# Fitting a minibinder to a conjugal transfer protein

The surface this binder covers is mostly loop, with a hydrophobic patch beside several positively charged side chains. It belongs to a conjugal transfer protein from Pseudomonadota.

Target sequence: MKRTLLFSVLVFSGASSMSVAQAKDPCQSLMCMAGMAVSGGTSGGCDNAVSDFFGINVFKRGSFRKNATSDARKSFLEQCPGAEQNQSQIDTIISAFGGTRR

The starting minibinder, 93 residues long: PLYQVEFYFLLDAERDSDGNITLILQALPDGEDGDENQDYIVINRITFSAKDGEIIGVEDYLLYPDGSLEQIPIYIYDDEDLEQIAELYRLVQ

Backbone model:
């Protein structure tokens, strides 16, 4: 069954979940999610960016995986160039929203 | 059908005109942390090629009480999951 294992590793996670029809912009998501964390709401023009963030949801077997989801969302925001300068904002966003299903 | 392994319950199997088999599974909770207010069940559809028995399709869904399906964006299969699914495939072919 090694062939089956290799095939499933290649097929799962990256192909299904990150294949949202439109290219994602982690910088726009970082900006919009930072605004949400501060104000409790979003400004106009953030619908896609917020949807991109909350669209990252990790499941295994019969359950949503809070920690894996939080890690995946953090890694997504960290793809924005210069994210090191925004690490406090990223940490705040992930603390508030990283493990939350919407 | 009432075939069950540790993490999956076999709900149904479909055969297409080429002989490919799609397993319809309910994934079972394994006792790890999850959504405390879980109002869905997890459904996996896994298609095996008739030619070589390789997996050629995977679709993972949340099934809600109203009958609606939501595609799961990221679903993880580890080695133990794959072995159990292969066992179910051997039973239906």
């Amino acid at each position: 069954m090694k062939r089956t294992l290799l095939f499933s590793v290649l097929v799962f996670s990256g192909a299904s979940s990150m294949s949202v029809a439109q290219a994602k912009d982690p910088c726009q998501s970082l900006m919009c999610m930072a605004g949400m964390a501060v104000s409790g709401g979003t400004s106009g023009g953030c619908d896609n960016a917020v949807s991109d963030f909350f669209g990252i949801n990790v499941f295994k077997r019969g359950s949503f995986r809070k920690n894996a989801t939080s890690d995946a969302r953090k890694s997504f925001l960290e793809q924005c160039p210069g994210a090191e300068q925004n690490q406090s904002q990223i940490d705040t966003i992930i603390s508030a929203f990283g493990g939350t299903r919407r | 059908p009432l075939y069950q392994v540790e993490f999956y319950f076999l709900l149904d199997a479909e055969r297409d005109s080429d002989g490919n088999i799609t397993l319809i599974l309910q994934a079972l909770p394994d006792g790890e942390d999850g959504d405390e207010n879980q109002d869905y069940i997890v459904i996996n559809r896994i298609t095996f090629s008739a030619k070589d028995g390789e997996i050629i399709g995977v679709e993972d869904y949340l099934l809600y009480p109203d009958g609606s399906l939501e595609q799961i964006p990221i679903y993880i299969y580890d080695d133990e999951d794959l072995e159990q699914i292969a066992e179910l495939y051997r039973l239906v072919q």

The complexes described here are computer models, and every binding outcome is a prediction drawn from them, not a measurement. Each design makes a few binder substitutions in the incumbent, the best sequence so far. They are carried forward only if the design beats it.

## Asp35→Gln and Asp81→Tyr

What happens when two binder acids become neutral? Asp35 forms a salt bridge with target Arg101, and Asp81 with target Lys60 and Arg61.

Predicted binding is sharply reduced, and the model cannot place the binder reliably. Lost charge pairing is a likely cause, though either substitution could be responsible.

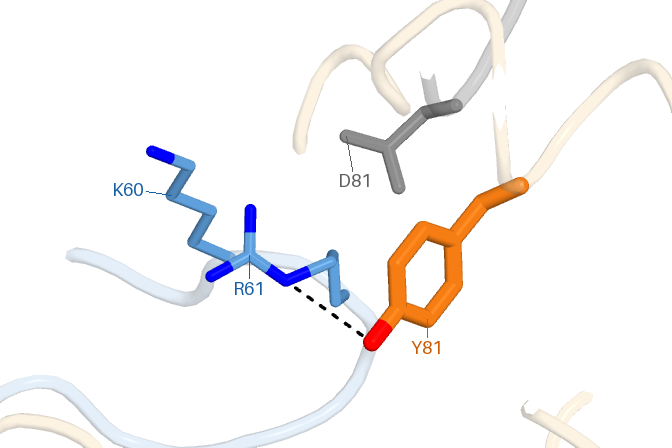
Asp81→Tyr beside target Lys60 and Arg61, with the old side chain gray, the new one orange and target residues blue. In every panel, a dashed line is a polar contact in that particular model; only those that persist from model to model count as bonds in the text.

## Leu28→Asp and Ile76→Glu

Can acids replace two hydrophobic residues? Binder Leu28 makes a backbone hydrogen bond to target Gly62. Ile76 makes one to target Phe59 and rests against Val58 and Lys60.

This design comes out far behind in the prediction, with no dependable docking. Even near a lysine, a carboxylate may be costly where it displaces nonpolar contact.

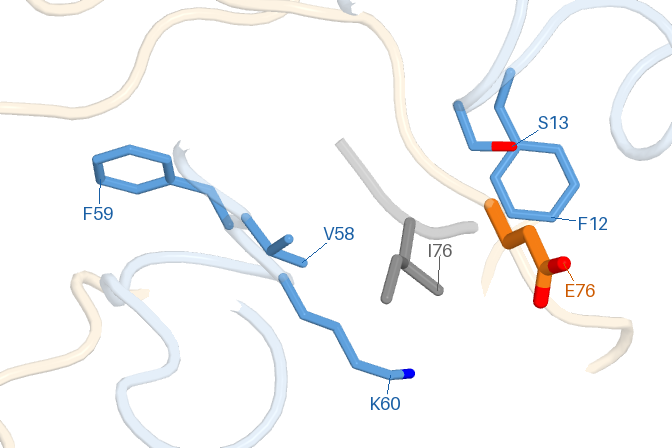
Ile76→Glu, overlaid on the earlier pose, with target Val58, Phe59 and Lys60.

## Tyr75→Phe and Ile76→Val

What does trimming two neighbors do? Binder Tyr75 lies against target Phe59, Lys60 and Arg61, hydrogen bonding to the Arg61 backbone. Ile76 touches target Val58, Phe59 and Lys60.

The pair is predicted to strengthen binding and becomes the incumbent. Phe75 keeps the ring contacts without the hydrogen bond, while Val76 lets go of target Val58. Binder Gly34 gains a backbone bond to target Phe64, and binder Val58 meets target Phe7. These additions may explain the gain, which neither substitution can claim alone.

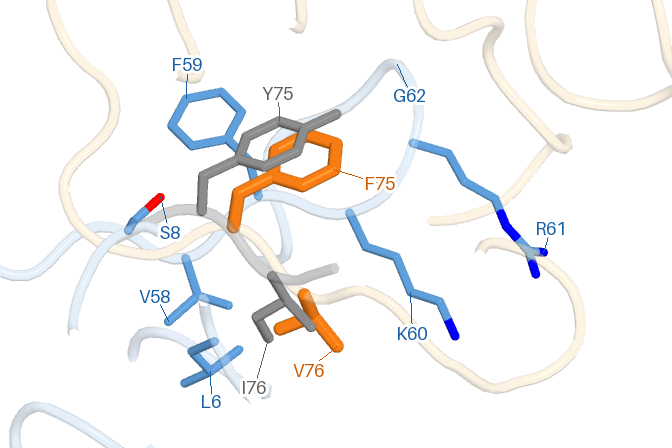
Tyr75→Phe and Ile76→Val along target Val58 to Gly62.

## Glu70→Ile and Glu80→Gln

How much do two glutamates matter? Binder Glu70 pairs with target Arg101, and Glu80 with target Arg61.

Predicted binding is reduced. Ile70 makes no lasting contact and Gln80 only grazes Arg61, so at least one of the lost salt bridges probably contributes.

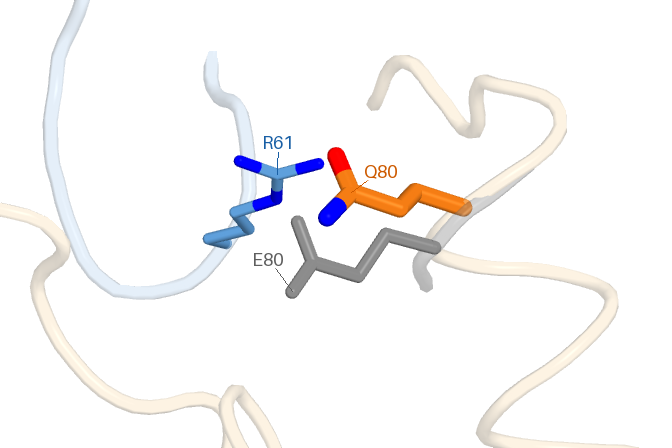
Glu80→Gln beside target Arg61.

## Phe7→Tyr and Gln71→Met

Does the interface notice an added hydroxyl and a methionine? Binder Phe7 leans on target Arg61, while Gln71 has no regular partner.

Predicted binding is essentially unchanged, so the incumbent stays. Tyr7 keeps the arginine contact, presumably because the ring remains, and Met71 stays unengaged. Binder Ile74 loses a backbone bond to target Asn57 at no evident cost.

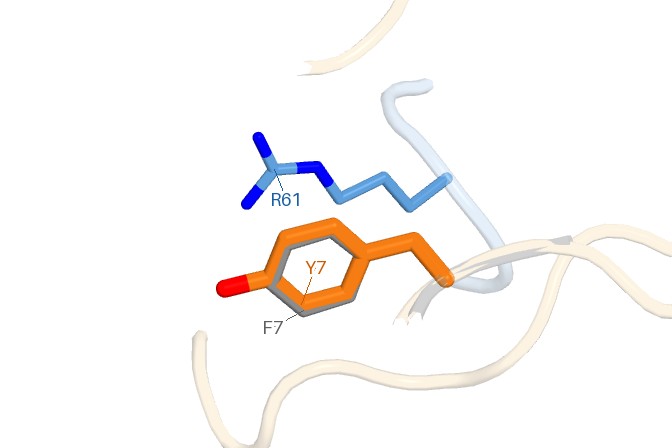
Phe7→Tyr beside target Arg61.

## Val58→Pro and Asp78→Phe

How do a strand proline and a loop aromatic fare? Binder Val58 touches target Phe7, and Asp78 forms salt bridges with target Lys60 and Arg61.

The substitutions are predicted to weaken binding greatly. Phe78 still touches Lys60 but cannot pair with either charge. Pro58 loses its contact and, lacking a backbone NH, may disturb its strand. Backbone bonds to target Asn57 and Phe64 also disappear, despite new hydrogen bonds from binder Glu32 and Tyr40.

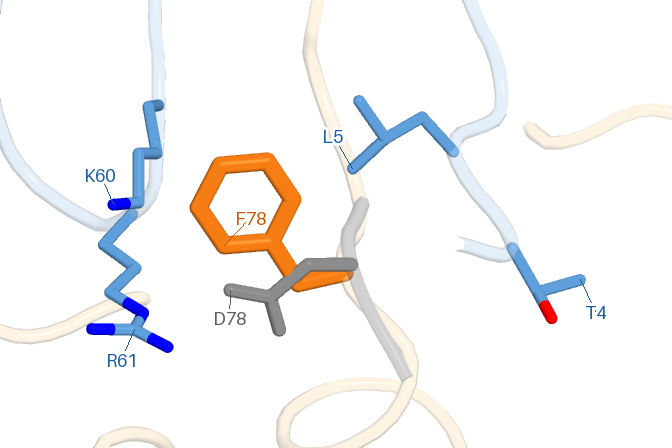
Asp78→Phe near target Lys60 and Arg61, with the old binder overlaid on the new pose.

## Phe7→Leu and Asp35→Phe

What if one ring is removed and another added? Binder Phe7 sits against target Arg61, and Asp35 pairs with target Arg101.

The prediction puts this design far behind. Leu7 still reaches Arg61, while Phe35 settles against target Ser63, and backbone bonds to target Asn57 and Phe64 are lost. The new contact seems poor compensation for a salt bridge, though leucine may also suit arginine less than a flat ring does.

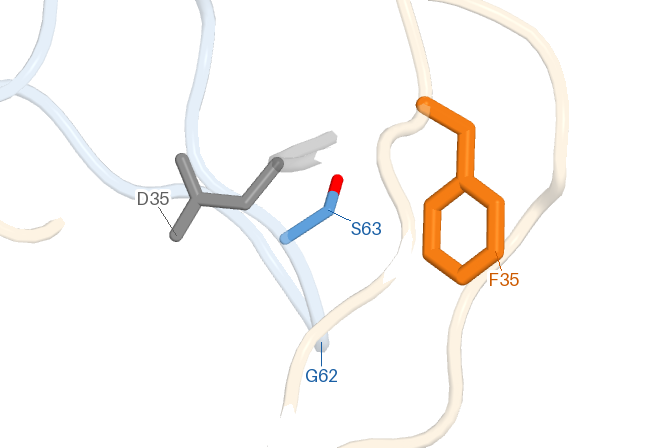
Asp35→Phe near target Gly62 and Ser63, with the old binder overlaid on the new pose.

## Pro29→Asp and Val76→Met

What comes of another acid and a longer hydrophobic side chain? Binder Pro29 brushes target Gly62. Val76 touches target Lys60 and bonds to the Phe59 backbone.

Predicted binding holds about level, and neither substitution is kept. Asp29 remains marginal. Met76 preserves both interactions and reaches target Val58, while binder Val58 loses target Phe7. Position 76 apparently accommodates a flexible nonpolar chain.

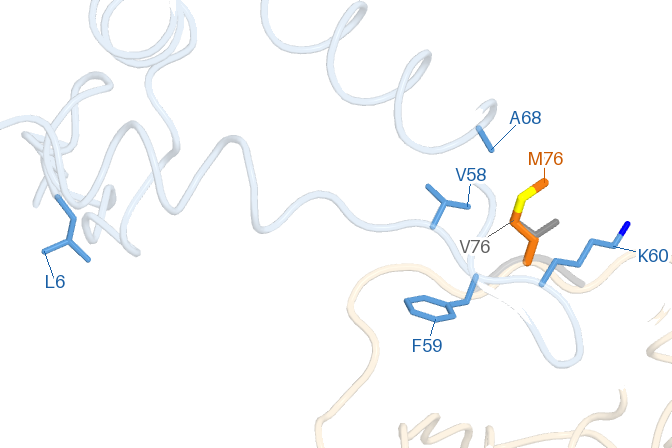
Val76→Met with target Val58, Phe59 and Lys60.

## Asp35→Pro, Glu54→Met and Asp81→Leu

Can nonpolar residues stand in for three binder acids? Asp35 pairs with target Arg101 and Asp81 with target Arg61, while Glu54 has no consistent contact.

Predicted binding drops steeply, and no trustworthy arrangement emerges. Again Asp35 and Asp81 go together, which suggests their charge matters without separating their roles.

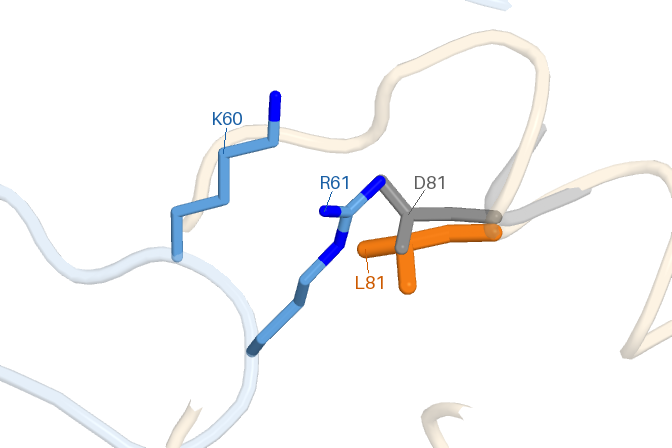
Asp81→Leu, overlaid on the earlier pose, beside target Lys60 and Arg61.

## Gly57→Asn and Leu62→Lys

How does a binder strand take two polar substitutions? Gly57 makes no regular contact, and Leu62 nestles against target Phe59.

The design falls far behind in the prediction. Asn57 finds no partner, and Lys62 still touches Phe59. Binder Tyr40 replaces Tyr64 in bonding to target Arg101, and contacts with target Phe7 and Phe64 vanish. A positive charge probably suits neither the hydrophobic patch nor the nearby arginine, though losing glycine could also strain the fold.

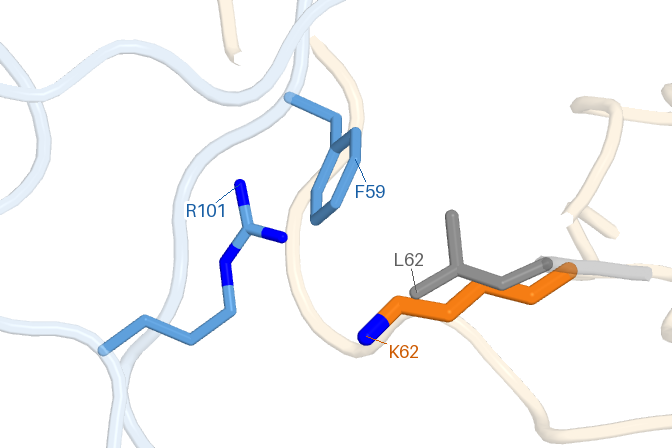
Leu62→Lys with target Phe59 and Arg101.

## Val42→His and Val58→Leu

Is there room to enlarge two binder valines? Val42 sits against target Gly62, and Val58 against target Phe7.

Predicted binding is much weaker, and the complex cannot be modeled with confidence. Glycine allows a close approach, so histidine may crowd that spot. Both substitutions also remove a branched residue well suited to strands.

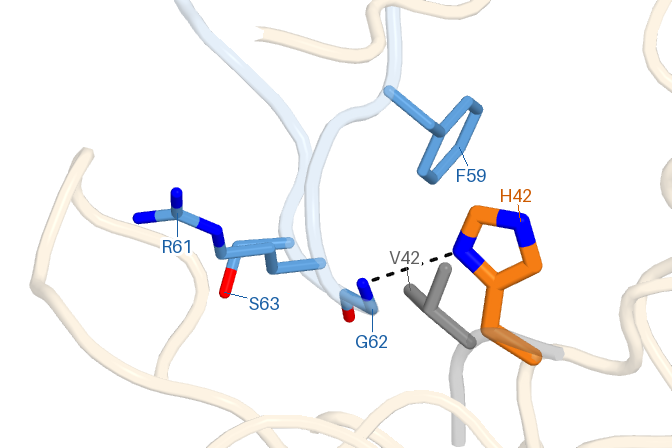
Val42→His near target Phe59, Arg61, Gly62 and Ser63.

## Leu28→Tyr and Pro73→Glu

What do an aromatic and an acid do in the binder's loops? Leu28 bonds through its backbone to target Gly62, and Pro73 touches target Asn57.

Predicted binding is improved, making this the incumbent. Tyr28 keeps the backbone bond, while Glu73 has no stable partner. Binder Pro29 closes in on Gly62 and Asp81 regains its salt bridge to target Lys60, but contacts with target Phe7, Asn57 and Phe64 are lost. A snugger fit around Lys60 to Gly62 may outweigh those losses, though the contacts give no clear explanation.

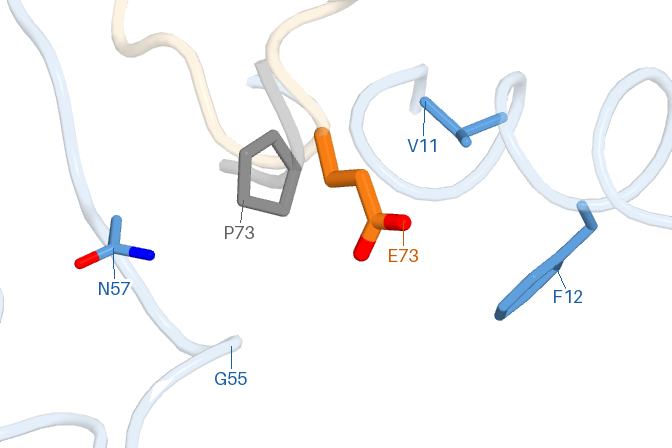
Pro73→Glu near target Gly55 and Asn57.

## Glu73→Thr and Ile74→Asn

Can this binder loop take two small polar residues? Glu73 is unpartnered, while Ile74 rests on target Val58 and bonds to the Phe59 backbone.

The pair is predicted to weaken binding. Thr73 stays unengaged, and Asn74 keeps the backbone bond but loses Val58. That hydrophobic contact may be worth more than the hydrogen bonds binder Glu32 and Asp33 gain with target Arg65, Lys66 and Ala68.

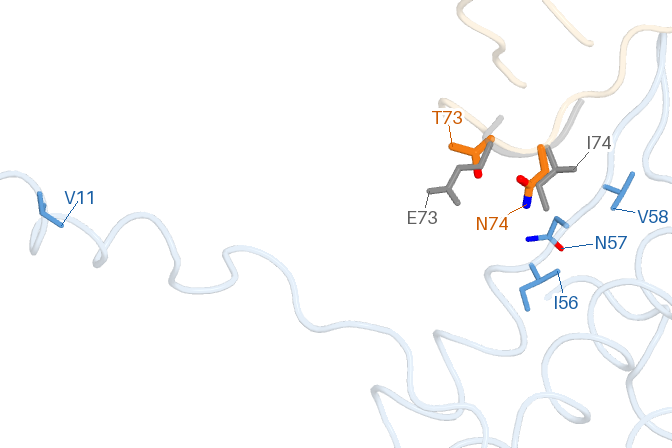
Glu73→Thr and Ile74→Asn with target Ile56, Asn57 and Val58.

## Val76→Trp and Tyr77→Ile

What if the bulk shifts along the loop by one position? Binder Val76 contacts target Phe59 and Lys60, while Tyr77 has no persistent contact.

This design comes out far behind in the prediction. Trp76 adds contacts with target Val58 and Ala68, Ile77 makes none, and binder Asp81 loses its salt bridge to Lys60. Tryptophan may be too bulky here, or Tyr77 may support the loop. Extra contacts do not guarantee a better fit.

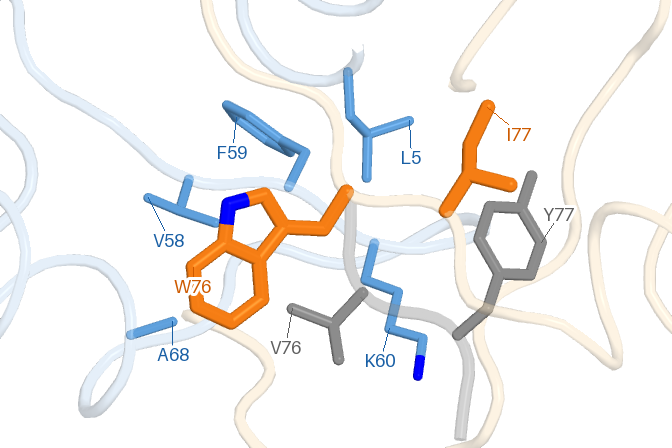
Val76→Trp and Tyr77→Ile with target Val58, Phe59, Lys60 and Ala68.

## Ile74→Met and Phe75→Val

Is nonpolar character enough at these binder positions? Ile74 contacts target Val58 and Phe59, and Phe75 spans target Phe59, Lys60 and Arg61.

Predicted binding is greatly reduced. Met74 retains its contacts, but Val75 reaches only Phe59. The binder repositions, with Asp30 no longer lying against Arg61 nor Val76 against Lys60. The missing ring is the likelier cause, since valine cannot cover the same breadth.

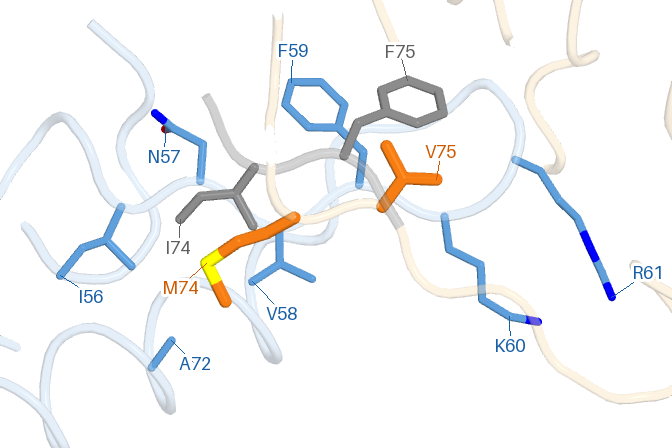
Ile74→Met and Phe75→Val along target Ile56 to Arg61.

## Glu32→Ile and Asp78→Glu

What follows when one binder acid is removed and another lengthened? Glu32 skims target Ser63 and Arg65, while Asp78 bridges target Lys60 and Arg61.

The design comes out behind in the prediction. Ile32 rests on Arg65, and Glu78 pairs only with Lys60. Binder Asp81 loses Lys60, although Glu73 gains a salt bridge to target Lys24. Aspartate's shorter reach may arrange this charged cluster better.

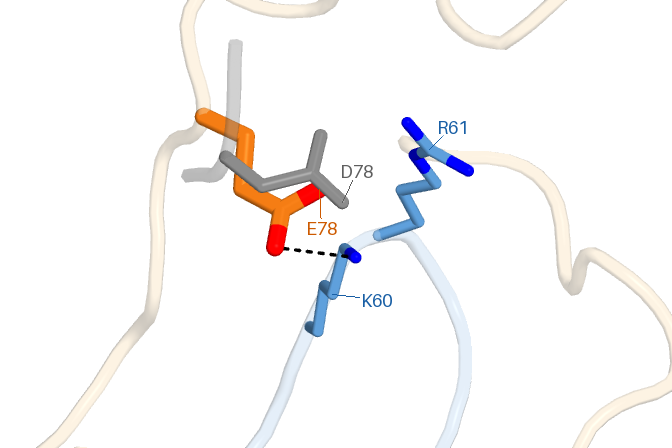
Asp78→Glu with target Lys60 and Arg61.

## Tyr40→Phe, Asp60→Asn and Phe75→Tyr

What about moving a hydroxyl between rings and neutralizing an acid? Binder Tyr40 touches target Phe59 and bonds to the Phe64 backbone. Binder Asp60 has no fixed partner, and Phe75 covers target Phe59 to Arg61.

The trio is predicted to strengthen binding and becomes the incumbent. Phe40 keeps only the Phe59 contact, Asn60 hydrogen bonds to target Ser8, and Tyr75 recovers its bond to the Arg61 backbone. Binder Asp33 also bonds to the backbone of target Lys66 and Ala68. The richer hydrogen bonding plausibly helps, but the credit cannot be divided.

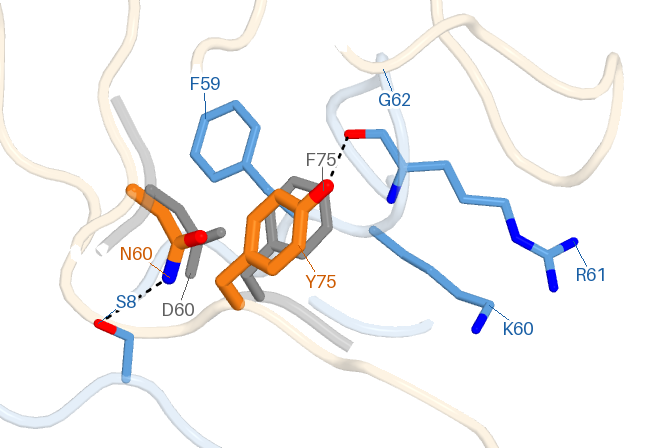
Asp60→Asn and Phe75→Tyr with target Ser8 and Phe59 to Gly62.

## Tyr28→Leu and Val76→Ile

What does restoring two starting residues do? Binder Tyr28 bonds to the backbone of target Gly62, and Val76 contacts target Phe59 and Lys60.

Predicted binding barely changes, so the incumbent stands. Both backbone bonds survive, and Ile76 reaches target Val58. The binder shifts, losing the links from its Asp33 to target Ala68 and its Asp81 to target Lys60. Both positions seem to allow some latitude, perhaps because their hydrogen bonds use the backbone.

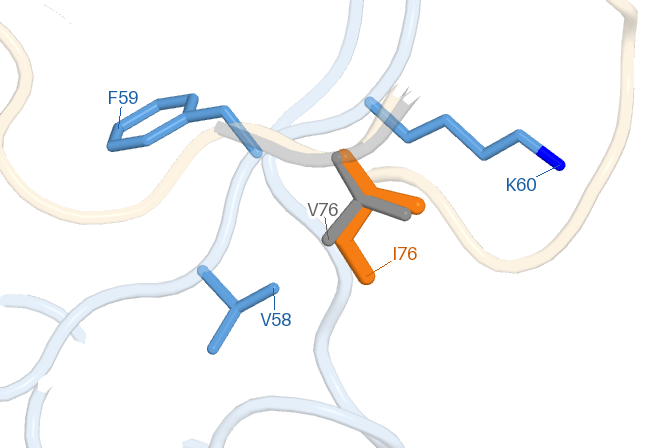
Val76→Ile with target Val58, Phe59 and Lys60, with the old binder overlaid on the new pose.

## What this target wants from a binder

The best design carries Leu28→Tyr, Tyr40→Phe, Asp60→Asn, Pro73→Glu and Ile76→Val, with position 75 back at tyrosine. Its interface is modeled confidently, and its predicted binding is far better than the start's.

Final sequence: PLYQVEFYFLLDAERDSDGNITLILQAYPDGEDGDENQDFIVINRITFSAKDGEIIGVENYLLYPDGSLEQIEIYVYDDEDLEQIAELYRLVQ

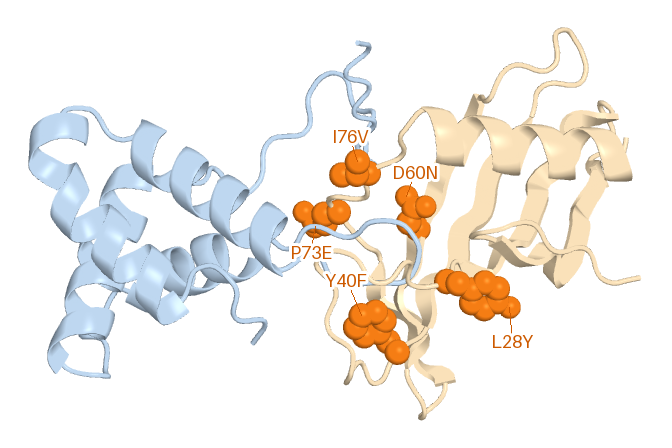
The final complex, with the target pale blue, the binder pale orange and side chains that differ from the start as orange spheres.

The predictions favor a binder that grips target Val58 to Gly62. Binder positions 74 and 76 hydrogen bond to the Phe59 backbone, with a hydrophobic side chain preferred at 74 and valine, isoleucine or methionine at 76. Position 75 favors an aromatic ring spanning Phe59, Lys60 and Arg61. Binder Phe40, Leu62 and Ile72 surround Phe59, compact Val42 sits against Gly62, and position 7 offers Arg61 another ring.

Around this core, the models favor acids. Binder Asp78 and Asp81 pair with target Lys60 and Arg61, Asp30 and Glu80 also engage Arg61, and Glu70 meets Arg101. At the edges, binder Asp33 hydrogen bonds to target Lys66 through Ala68, and Asn60 to Ser8. Every design replacing binder Asp35 fares badly too, although its salt bridge is absent from the final model.

Because substitutions come in groups, the warnings are inferences. The predictions discourage removing paired acids, lengthening Asp78, putting charge at binder positions 62 or 76, shrinking the ring at 75, adding bulk at 42 or tryptophan at 76, and placing proline in the strand at 58.